# Side-chain changes in a nanobody against an SseB-like protein

A glutamate on a helix stands out among the hydrophobic side chains of this site on the type III secretion system SseB-like protein from Actinomycetes. In the starting design, a 125-residue nanobody, arginines from CDR3 pair with it. All structures and binding changes here come from a computational model that assesses predicted interfaces, not from measurement.

Target sequence: MAWRTTTDIREFLDAAGGFLRARPVDNTMLLTEAAYLEAFPDARDQLHGWWTGGGAFLQAPGHAPIVSLLPDEAWEPLAELLPGIPQLGVDARSVPRARSAWPGLTERLRIAVCRARPQKPVVGGRARTATTDDRDLLVSWYHELMAANPGDPSDLAYVVDFPLTYGGLTLWEVDGVPTAMAGRTPVIGGVTRVGASHGVHSEAAFAAACAEAATHADEVLVLTTDEDCEPLFERVRLGPWTNQ

Starting nanobody: QVQLQESGGGLVQAGGSLRLSCAASGHTQSILIVGWFRQAPGKEREFVGAINSADGATSYADSVKDRFTISRDNAKNTVYLEMNNLKPEDTAVYYCAARVLLAVSGGGFARRRYWGQGTQVTVSS

Numbering is sequential along each chain and follows no antibody scheme. Every change is made in the binder, and each variant is compared with the template, the best design so far.

## G106Y+F109Y

The predicted effect of G106Y+F109Y on binding is neutral, and the template stays. In CDR3, Y106 turns glancing contacts into packing against target E33, H63 and I66 and adds hydrogen bonds. Binder Y109 gains a hydrogen bond to target D152 but loses the phenylalanine's contacts with M146 and V159. Gains and losses may cancel.

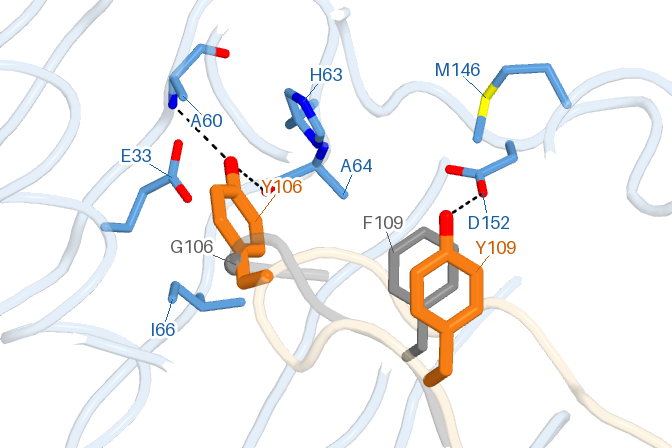
G106Y+F109Y near target E33, H63, M146 and D152, with old side chains in gray, new ones in orange and target residues in blue. Each close-up shows one of several predicted models, with close polar atoms joined by dashes; some don't hold up in repeat predictions, and the text doesn't count them.

## L32H+F109V+A110W

Incorporating L32H+F109V+A110W is predicted to reduce affinity sharply. In the template, CDR1 residue L32 rests on target L145 and A148, binder F109 on L145, M146, V159 and A196, and binder A110 on I111 and L223. The variant cannot be placed reliably. Added polarity, lost aromatic surface and crowding could each disturb these hydrophobic contacts.

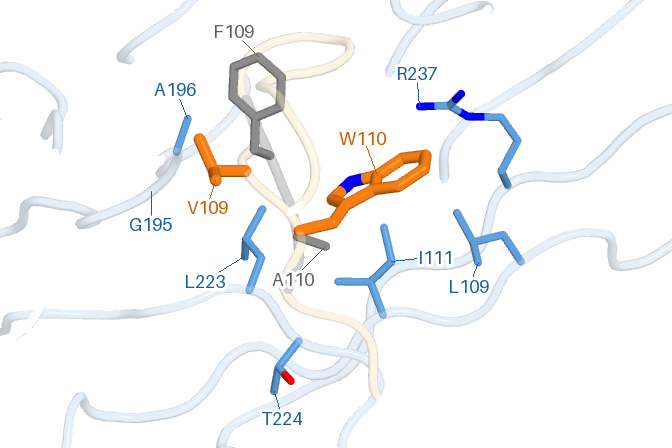
F109V+A110W with target I111, A196 and L223.

## L101H+V104F+G106V

For L101H+V104F+G106V, computed affinity declines from that of the template. Binder H101 hydrogen-bonds to target S197, binder F104 keeps M29 and I111 while reaching L109 and R235 to R237, and binder V106 meets E33, A60 and H63. These added CDR3 contacts do not explain the decline.

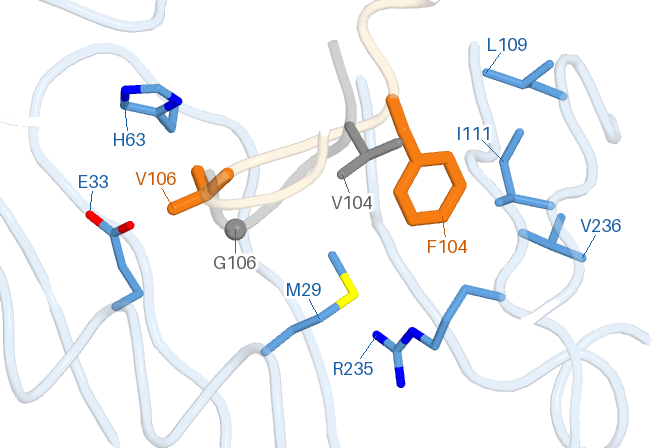
V104F+G106V with target M29, E33, H63 and I111.

## T58G+A110N+R113K

In the T58G+A110N+R113K variant, predicted recognition of the target is far poorer than in the template, and no dependable complex emerges. Binder T58, in CDR2, and R113, in CDR3, only graze the target beforehand. A polar amide at 110, facing hydrophobic target I111 and L223, is a plausible cause, though it is not tested alone.

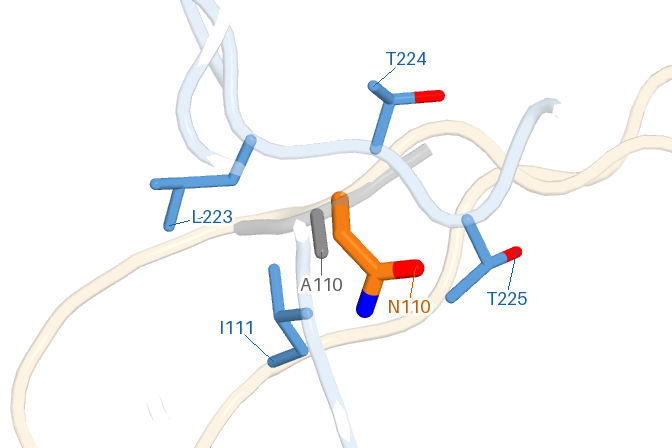
A110N with target I111, L223, T224 and T225.

## S105R+G107S

In this model, S105R+G107S appears to leave the nanobody worse at binding. Both CDR3 positions start with little contact. Binder R105 reaches the backbone of target G62 and lies against A64, while S107 only brushes target R193. The contacts offer no clear cause, although the loop may need glycine's flexibility at 107.

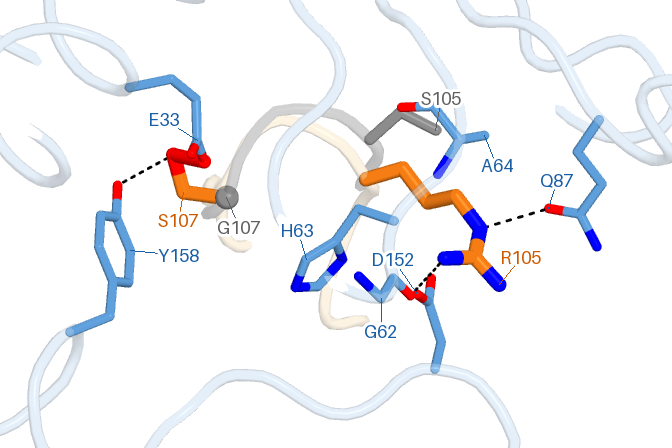
S105R+G107S with target G62, H63, A64 and Y158.

## N52K+R111V+R113N

N52K+R111V+R113N is expected to lower affinity greatly, and the binder's placement becomes uncertain. In the template, CDR3 residue R111 forms a salt bridge with target E203, hydrogen-bonds to S197, lies against F206 and pairs its backbone with L223 and T225. A short, branched valine may support this arrangement poorly, but the other changes could also contribute.

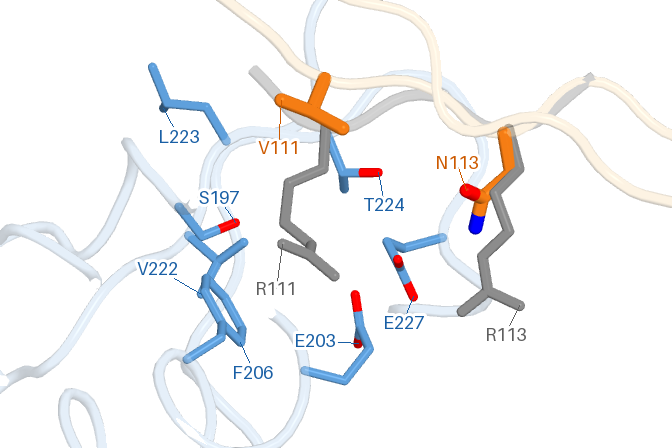
R111V+R113N, laid onto the template's pose, with target S197, E203, F206 and L223.

## S105W

Evaluated for its effect on binding, S105W is predicted to be neutral and is not retained. The tryptophan lies against target A64, Q87 and R237, where serine makes little contact. This part of the interface seems to accept bulk without rewarding it.

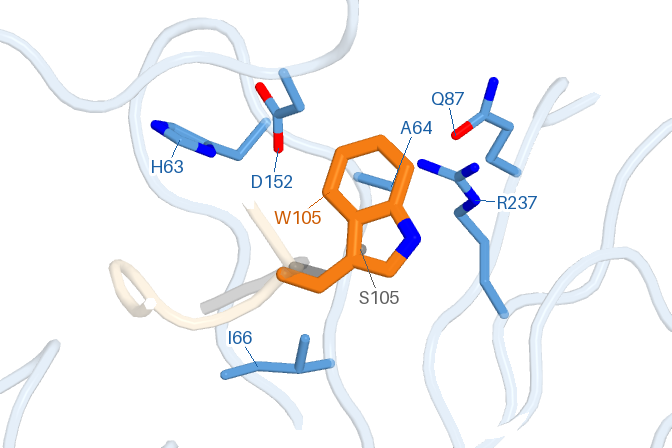
S105W with target A64, Q87 and R237.

## R111L

Incorporating R111L alone is predicted to cause a large loss of affinity, with no reliable binding geometry. Leucine cannot reproduce the arginine's salt bridge to target E203 or its side-chain hydrogen bond to S197. This template probably relies on those polar contacts to hold CDR3 in place.

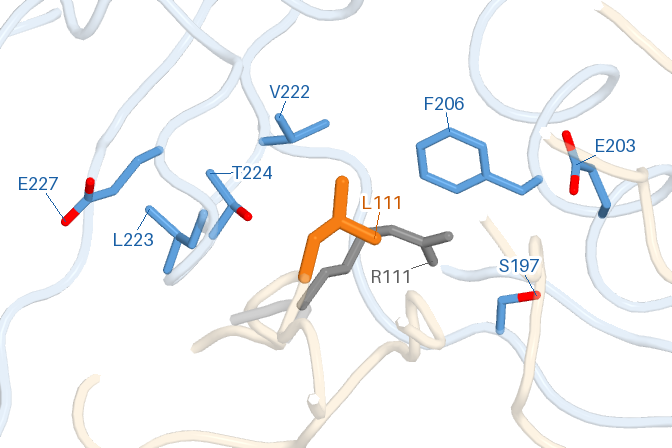
R111L with target S197, E203, F206 and V222.

## G106I+F109L

For G106I+F109L, computed affinity falls far below that of the template. A branched side chain replaces a flexible glycine near target E33 and H63, and the ring against target L145 and M146 is removed. Without a trustworthy structure, this variant alone cannot separate the two effects.

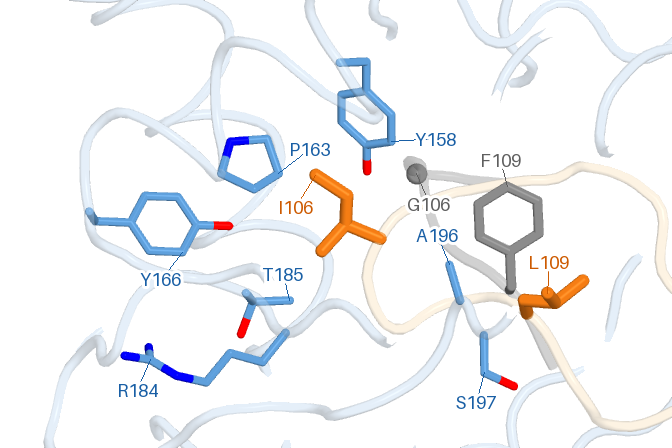
G106I+F109L with target Y158, A196 and S197.

## F109L

In the F109L variant, modelled recognition is poorer than in the template. Leucine keeps contact with target A196 but loses L145, M146 and V159, suggesting that this hydrophobic patch needs the breadth of an aromatic ring. The drop is smaller than with G106I+F109L, so isoleucine at 106 probably adds a penalty in that pair.

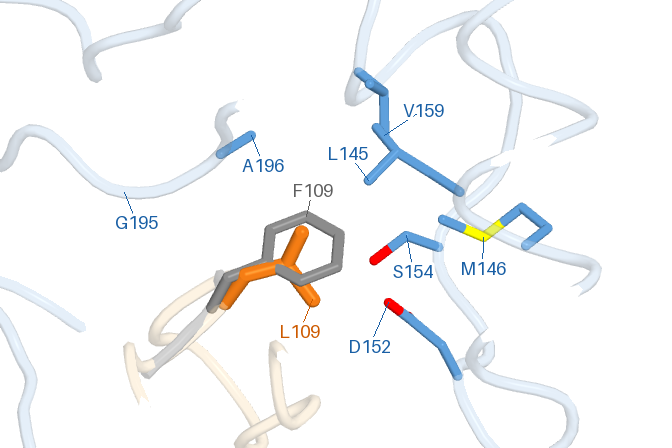
F109L with target L145, M146, V159 and A196.

## N52Y

In this model, N52Y appears to weaken binding. The CDR2 asparagine sits against target V200, whereas tyrosine contacts G199 and hydrogen-bonds to H198. The new bond may not repay the lost contact or the cost of fitting a larger side chain.

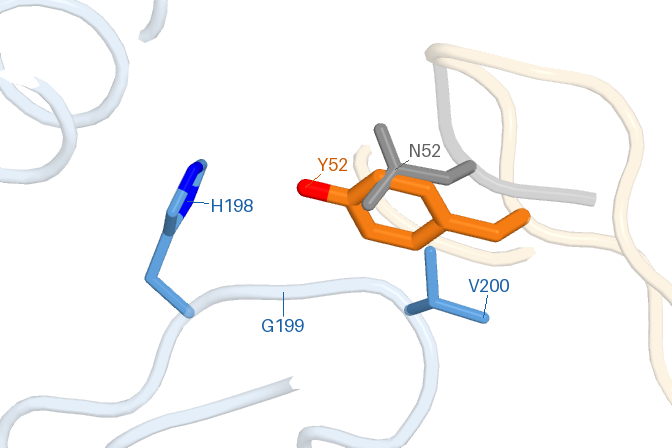
N52Y with target H198, G199 and V200.

## R99N

R99N is expected to raise affinity, and this variant becomes the template. The CDR3 residue trades its salt bridge with target E203 for a hydrogen bond. Since binder R111 already pairs with that glutamate, a compact neutral partner may fit better than another arginine. Elsewhere, binder L32 gains contact with target H198 and framework F47 with target V123, although binder D55 approaches the like-charged target E144.

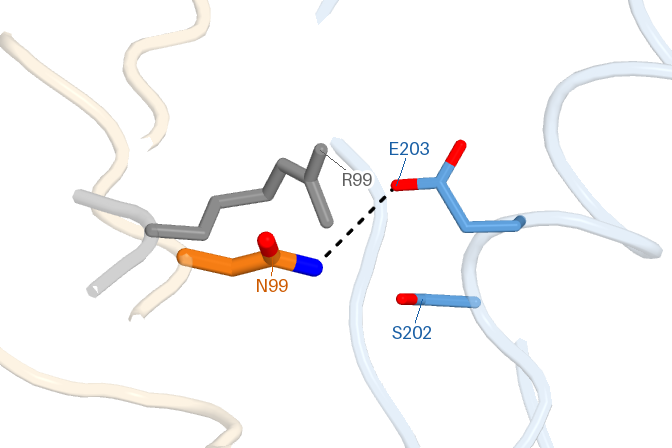
R99N with target S202 and E203.

## Q29P+S105G+R111L

The computed verdict on Q29P+S105G+R111L is strongly unfavorable, with no credible bound arrangement. Proline removes the CDR1 glutamine that hydrogen-bonds to the backbone of target A147, and glycine replaces a loosely engaged serine. Leucine again removes the salt bridge to target E203, which could suffice given the earlier result for R111L alone.

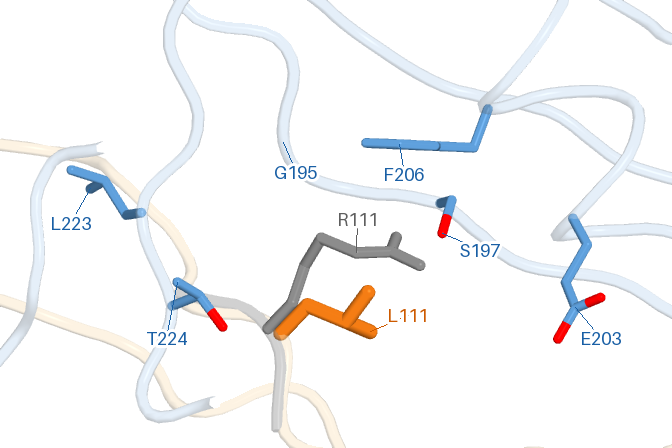
R111L with target S197, E203, F206 and L223.

## A54K+L101N+G106N

Incorporating A54K+L101N+G106N is predicted to boost affinity, and all three changes join R99N in the template. In CDR2, K54 keeps the contact with target E144 and brings a complementary charge, though no salt bridge appears. Binder N101 adds contact with target L145 and a hydrogen bond to the S197 backbone. Binder N106 settles against target E33, H63 and I66, hydrogen-bonding to H63. Small amides seem to suit these polar groups, but no single change can be credited.

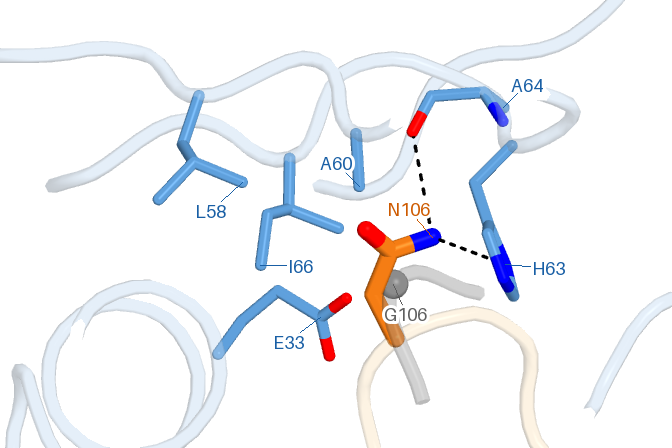
G106N with target E33, H63 and I66.

## G108D+R111L

For G108D+R111L, computed affinity improves over the template, and both changes are kept. In CDR3, D108 exchanges glycine's backbone hydrogen bond to target Y158 for a salt bridge with R193 and contact with L223. Binder L111 loses the bridge to target E203 and hydrogen bonds to S197 and T225, yet still lies against F206 and V222 and keeps backbone bonds to L223 and T224.

Earlier variants carrying R111L fare much worse. The new salt bridge may supply a replacement anchor that lets leucine work as a hydrophobic contact, although the changes inherited at 54, 101 and 106 may also matter.

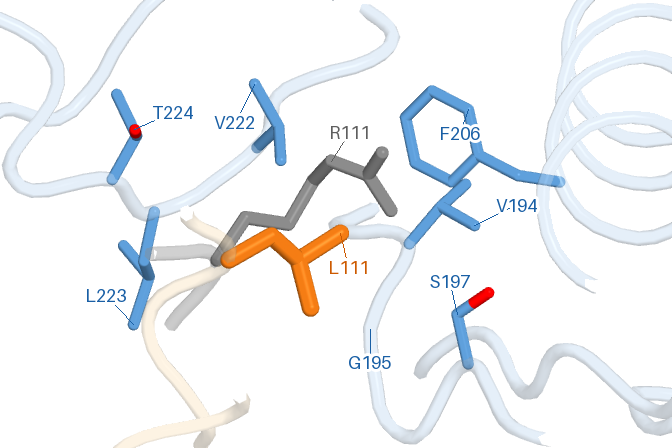
R111L with target S197, F206, V222 and L223.

## A54K+R99N+L101N+G106N+G108D+R111L

The best design overall combines these six changes. Its predicted binding is far better than that of the starting nanobody, and its interface is modelled with confidence.

Final nanobody: QVQLQESGGGLVQAGGSLRLSCAASGHTQSILIVGWFRQAPGKEREFVGAINSKDGATSYADSVKDRFTISRDNAKNTVYLEMNNLKPEDTAVYYCAANVNLAVSNGDFALRRYWGQGTQVTVSS

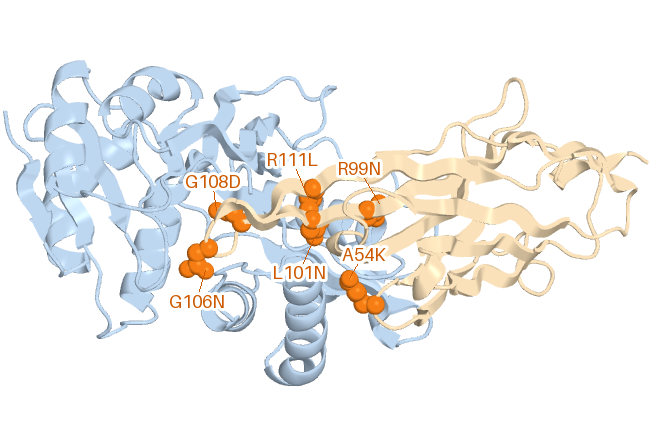
The whole final complex, with the target in pale blue, the binder in pale orange and side chains that differ from the start as orange spheres.

## What the target wants from a binder

The predictions favor an interface carried mainly by CDR3. At its center are an aromatic ring at binder 109 against target M146 and A196, a small nonpolar residue at 110 against target I111 and L223, and backbone pairing between 111 and the target strand at L223. A charged anchor in this stretch also appears important, either binder R111 with target E203 or binder D108 with target R193.

Around this center, the predictions favor asparagine at 99 and, as a group, asparagines at 101 and 106 with lysine at 54. They disfavor shrinking 109, placing tyrosine at 52, and removing R111 without another anchor. Bulky or polar residues at 110 and serine at 107 are also suspect, though tested only in combination. Extra bulk at 104 to 106 adds contacts without a predicted benefit in the variants that carry it.